# Designing an antibody Fv against a glutaredoxin domain-containing protein

The target was a glutaredoxin domain-containing protein from Bacillales: MEIIVYSTKHCIYCKKQKQFLLGKGMAFEERDIHENEEFFQEFKELGGYGTPFTIIKENGNIVSKILGFNQKKLEDELTK

The starting binder, numbered sequentially along each chain, was: VH: EVTLKESGPALVKPTQTLTLTCTFSGFSLATGFVPAGWIRQPPGKALEWLANINMFDVKIYNPSLKNRLTISKDTSKNQVVLTMTNMDPVDTATYYCARIDNNSFDVWGQGTMVTVSS VL: DIQMTQSPSSLSASVGDRVTITCLASEDIQGQLAWYQQKPGKAPKLLIYAADELESGVPSRFSGSGSGTDYTLTISSLQPEDFATYYCQQVFDFPWTFGGGTKVEIK

All structures and binding outcomes here were a model's plausible estimates, computed rather than measured.

## VH N102Y with VL D28F and D52Q

Placed in the starting design, these swaps shifted predicted binding very unfavorably. VH Asn102 had rested against target Ile12 and hydrogen-bonded to its backbone, while the VL residues had made little contact. The variant could not be placed reliably, leaving the cause unresolved.

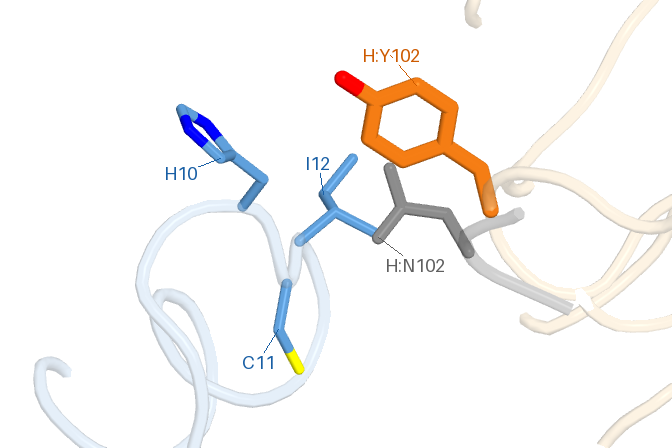
VH N102Y is shown with the old side chain gray, the new one orange, and target His10, Cys11 and Ile12 blue. The close-ups each come from a single predicted structure, whose polar contacts are dashed; some don't hold up in repeat predictions, and the text doesn't count them.

## VH F33H and N102Y

Given this pair, the binder was predicted to bind worse. VH Tyr102 lay against target His10 and Ile12 but lacked asparagine's backbone hydrogen bond. VH His33 only grazed target His34, whereas phenylalanine had met both His34 and Phe40. Either loss could have mattered.

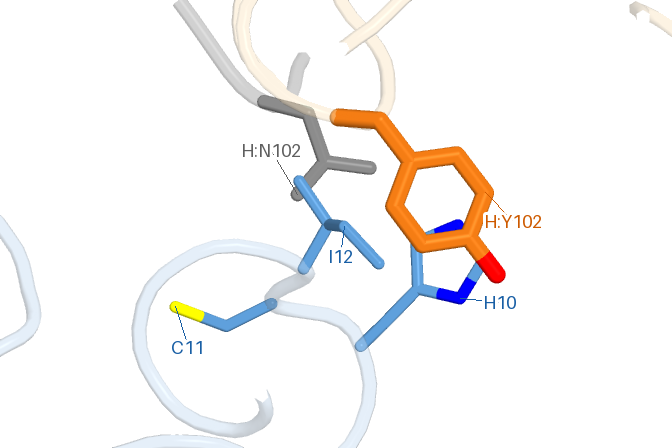
VH N102Y is shown beside target His10, Cys11 and Ile12.

## VH N103D with VL Q30E

Once these swaps were made, the modelled interaction strengthened, and this variant became the parent. VL Gln30 had hydrogen-bonded to target Asn70 and the Gln71 backbone. Glutamate lay against both residues and bonded to the backbones of Gln71 and Lys72. A carboxylate suits the exposed amides at the start of a helix, which may have helped. VH Asp103 kept asparagine's contact with target Tyr13 and may also have contributed.

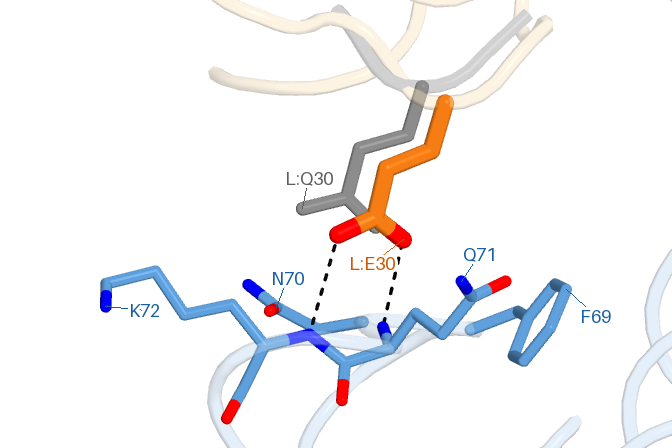
VL Q30E is shown with target Asn70, Gln71 and Lys72.

## VH F56M and N102F

The binder with these swaps was expected to bind far less avidly than the parent. VH Met56 retained target Ile33 and Phe40 but lost Phe43. VH Phe102 spread across target His10, Cys11 and Ile12 without the backbone hydrogen bond, suggesting that broader contact was a poor substitute.

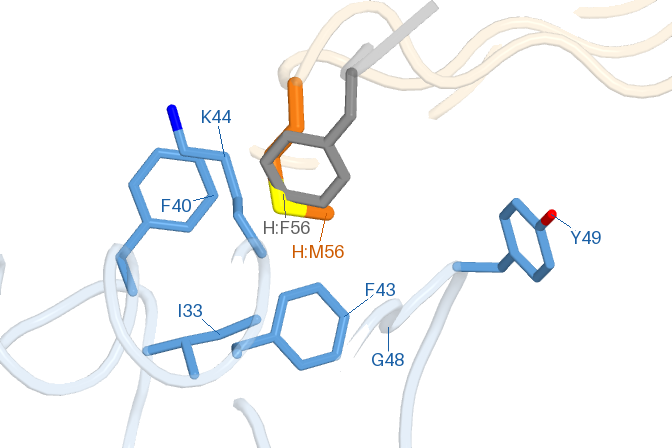
VH F56M is shown near target Ile33, Phe40 and Phe43.

## VH F56I with VL Q32L

With this pair, predicted affinity fell sharply. VH Phe56 had contacted target Ile33, Phe40 and Phe43, while VL Gln32 had met target Tyr13 and hydrogen-bonded to the Phe69 backbone. No dependable complex emerged, though leucine's side chain could not have supplied that bond.

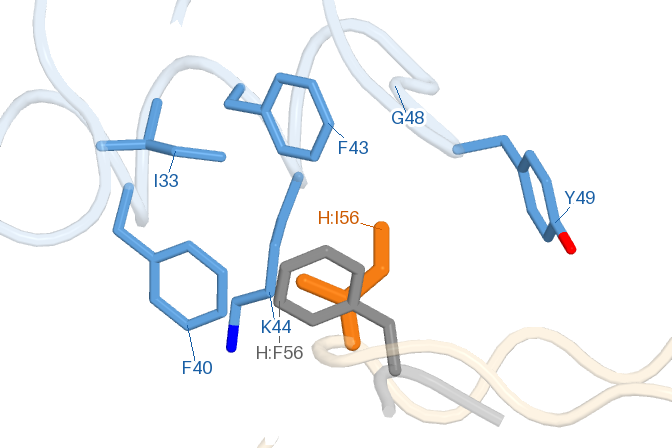
VH F56I is shown among target Ile33, Phe40 and Phe43.

## VH N52Y and V58W

For predicted binding, these swaps were harmful. VH Trp58 leaned on target Tyr49 as valine had, but VH Tyr52 lost asparagine's faint contact there. VL Phe94 also left Tyr49, so the two larger rings may have crowded this loop.

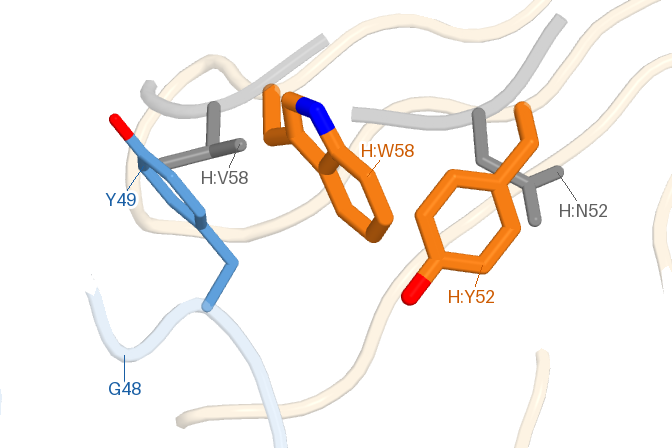
VH V58W and N52Y are shown with target Gly48 and Tyr49.

## VH N52Y and N102W

Introduced into the parent, this pair shifted computed binding very unfavorably. VH Asn52 had only brushed target Tyr49, whereas VH Asn102 had bonded to the target's Ile12 backbone. The new arrangement was too uncertain to interpret, and both positions had featured in earlier losses.

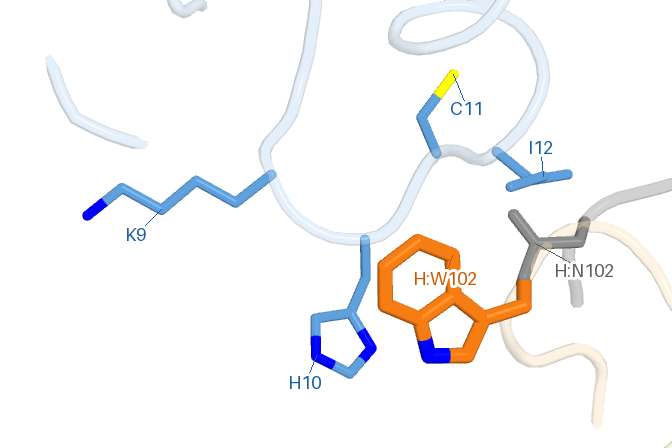
VH N102W is shown beside target Lys9 through Ile12.

## VH N54M with VL Q32F

Given these swaps, the binder was predicted to bind far worse. VH Met54 still met target Tyr49, and VL Phe32 met target Tyr13 and Phe69, but the former hydrogen bonds to the Tyr49 and Phe69 backbones were gone. New VH Met55 contacts and a salt bridge from VL Asp52 to target Lys16 apparently could not compensate.

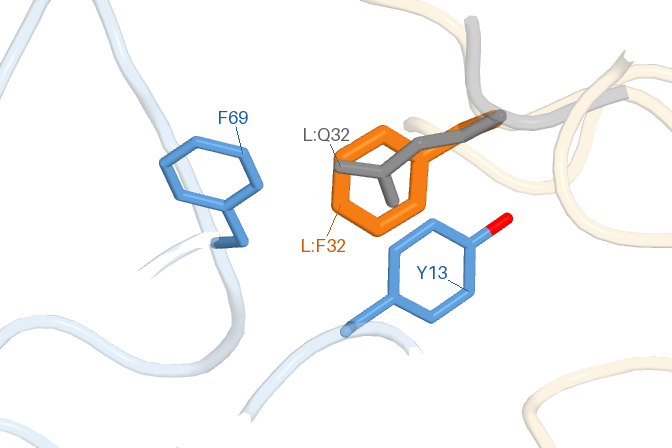
VL Q32F is shown with target Tyr13 and Phe69.

## VH F56W with VL E53V

After these swaps, the modelled interaction remained about as strong as the parent's, and neither was kept. VH Trp56 added target Thr8 to phenylalanine's contacts with Ile33, Phe40 and Phe43. VL Val53, like glutamate, only skimmed target Ile12. The larger ring seemed to fit without evident benefit.

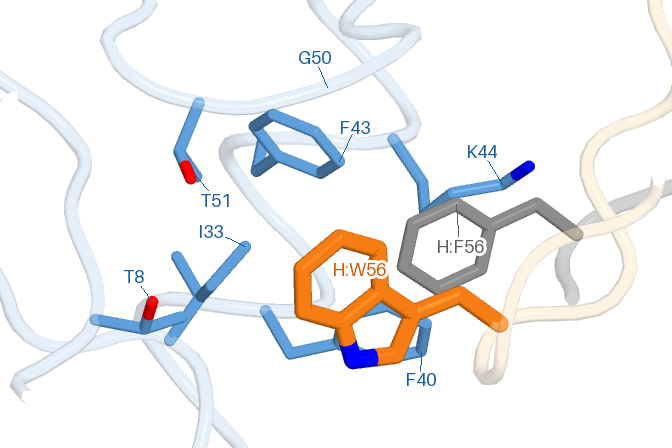
VH F56W is shown near target Thr8, Ile33, Phe40 and Phe43.

## VH F33R and F56I with VL G31E

The binder with this trio was expected to bind more avidly and became the parent. VH Phe33 had lacked a stable contact in the previous parent, whereas arginine formed a salt bridge with target Glu37 and lay against Phe40. Its charged tip and long stem plausibly suited that acidic and aromatic helix face.

VH Ile56 kept target Phe40 and traded Ile33 and Phe43 for Lys44. VL Glu31 remained peripheral, and VH Asn52 gained a hydrogen bond to target Tyr49. The tolerance of VH F56I here cast suspicion on its earlier partner, VL Q32L.

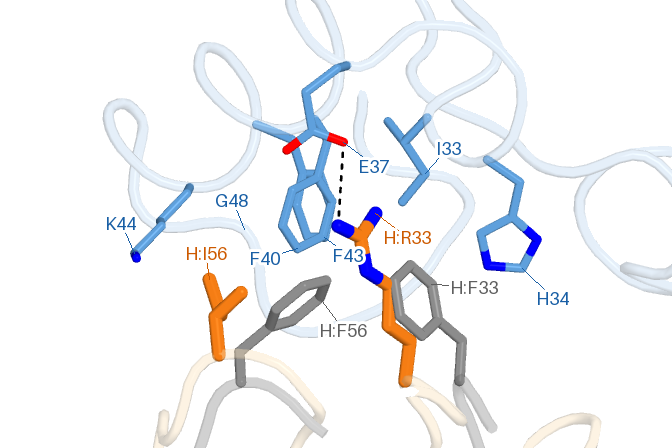
VH F56I and F33R are shown with target Glu37, Phe40 and Lys44.

## VH G32S and N54Y

With these swaps, predicted affinity increased, and both were carried forward. VH Tyr54 stayed against target Tyr49 without asparagine's backbone hydrogen bond. VH Ile56 now reached Tyr49 too, although VH Asn52 lost its bond and VL Phe94 its contact there. Aromatic packing may have outweighed those losses. VH Ser32, like glycine, made no lasting contact but could have influenced loop shape.

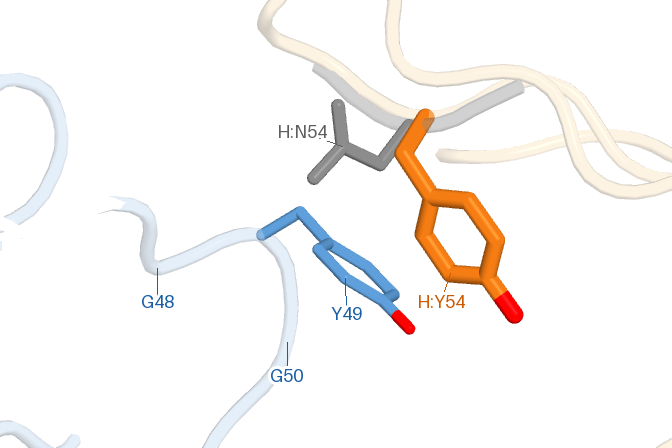
VH N54Y is shown beside target Gly48, Tyr49 and Gly50.

## VH N102F with VL E30H and A50Y

Placed in the new parent, these swaps shifted predicted binding very unfavorably. VH Asn102 and VL Glu30 had both bonded to the target backbone, and little VL Ala50 had nestled against target Ile12 and Tyr13. Lost bonds and crowding were plausible causes, but no trustworthy structure was available to check.

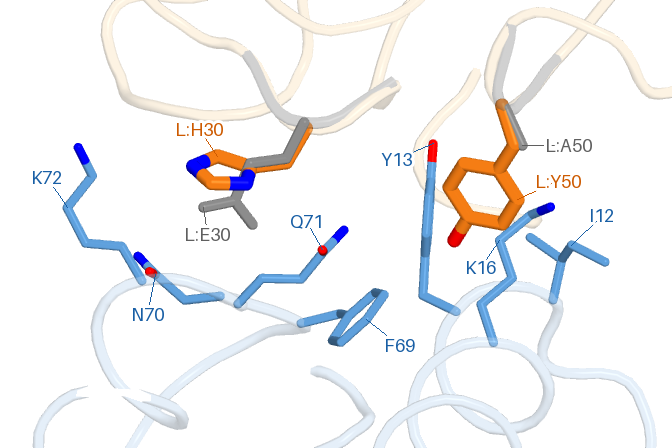
VL E30H and A50Y, laid onto the parent's pose, are shown near target Ile12, Tyr13, Gln71 and Lys72.

## VH R33Y and Y54K with VL L33R

Given this trio, the binder was predicted to bind far worse. VH Tyr33 met target His34 in place of Glu37 and Phe40, and VH Lys54 left target Tyr49 for glancing contacts elsewhere. VL Arg33, like leucine, hardly reached target Tyr13. VH Ile56 also lost target Lys44 and Tyr49, suggesting a rearrangement that a new salt bridge from VH Asp57 to Lys44 did not offset.

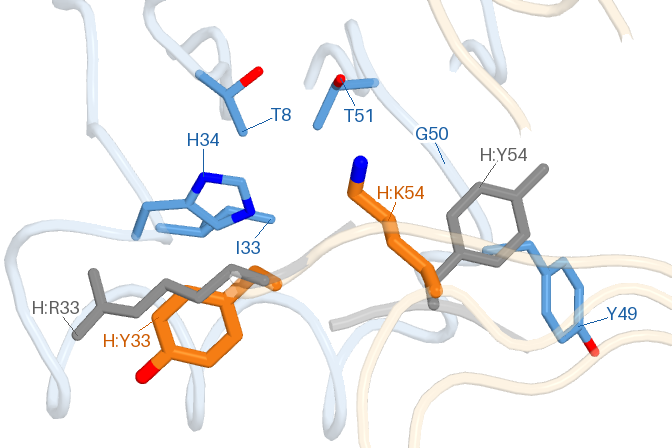
VH R33Y and Y54K are shown near target His34 and Tyr49, with the old binder laid onto the new pose.

## VH R33F and I56F with VL E30Q

Once these starting residues were restored, the modelled interaction was roughly preserved, and the parent was retained. VH Phe33 kept target Phe40 without the salt bridge, while VH Phe56 exchanged target Tyr49 for Phe43. VL Gln30 bonded to the target backbone at Phe69 and Gln71 rather than Gln71 and Lys72. New VH Met55 contacts with target Phe43 and Tyr49 may have helped balance the exchange.

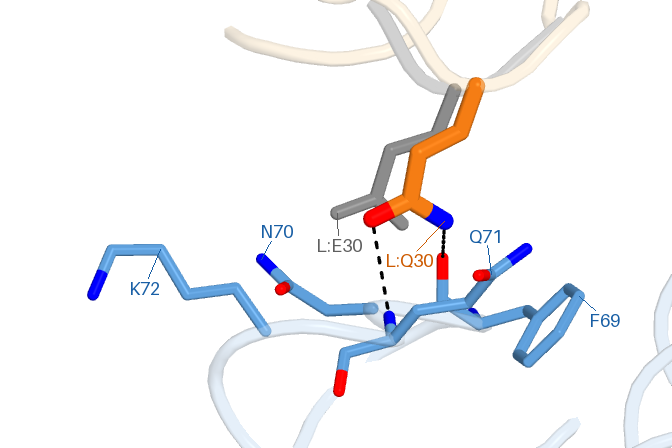
VL E30Q is shown with target Phe69 through Lys72.

## VH Y54M with VL E53D

The binder with this pair was expected to bind about as avidly as the parent and was not adopted. VH Met54 maintained contact with target Tyr49, whose backbone gained a bond to that of VH Met55. VL Asp53 traded target Ile12 for a salt bridge with Lys16. Methionine's acceptability here suggested that VL Q32F had driven the earlier loss alongside VH N54M.

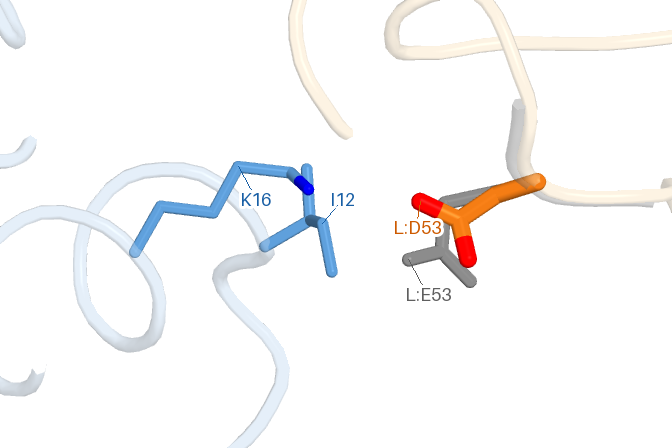
VL E53D is shown with target Ile12 and Lys16.

## VH I56W with VL E53M

With these swaps, predicted affinity decreased. VH Trp56 kept isoleucine's partners and added target Phe43 and Gly48, while VL Met53 remained against target Ile12. The contacts did not explain the decline.

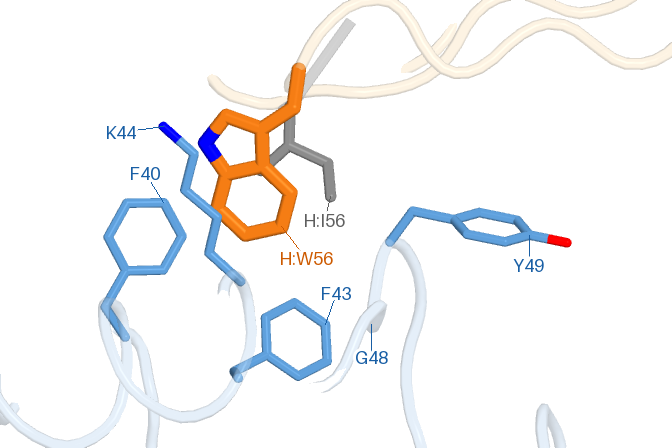
VH I56W is shown among target Phe40, Phe43, Lys44, Gly48 and Tyr49.

## The resulting design

The best design arose when VH G32S and N54Y joined the earlier VH F33R, F56I and N103D and VL Q30E and G31E. It was predicted to bind far better than the start, with a confidently modelled interface.

Its sequence was: VH: EVTLKESGPALVKPTQTLTLTCTFSGFSLATSRVPAGWIRQPPGKALEWLANIYMIDVKIYNPSLKNRLTISKDTSKNQVVLTMTNMDPVDTATYYCARIDNDSFDVWGQGTMVTVSS VL: DIQMTQSPSSLSASVGDRVTITCLASEDIEEQLAWYQQKPGKAPKLLIYAADELESGVPSRFSGSGSGTDYTLTISSLQPEDFATYYCQQVFDFPWTFGGGTKVEIK

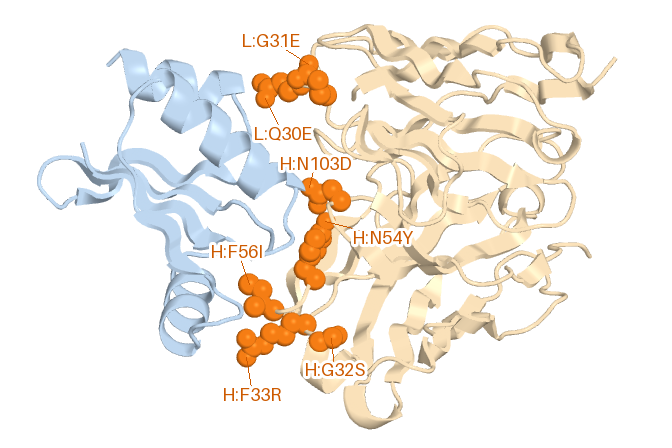
The final complex is shown with the target pale blue, the binder pale orange and side chains differing from the start as orange spheres.

## What the predictions favored

Because swaps always came in groups, preferences at single positions remained inferences. The clearest was for polar side chains that reached the target backbone: VH Asn102 at His10 and Ile12, VL Gln32 at Phe69, and glutamate or glutamine at VL 30 near Gln71. Nearby, VL Ala50 and VH Asp103 covered target Tyr13, while VL Tyr49 and Ala50 met target Ile12.

Elsewhere, the predictions favored aromatic or nonpolar packing: tyrosine or methionine at VH 54 and valine at VH 58 against target Tyr49, and isoleucine or phenylalanine at VH 56 against target Phe40. Arginine at VH 33 complemented target Glu37, although phenylalanine also served in combination with other swaps.

The predictions argued against aromatic residues at VH 102, hydrophobic ones at VL 32, paired bulky rings at VH 52 and 58, and possibly lysine at VH 54. Tryptophan at VH 56 broadened contact, yet neither variant carrying it improved. Above all, they favored keeping the backbone hydrogen bonds of VH Asn102 and VL Gln32 over adding bulk.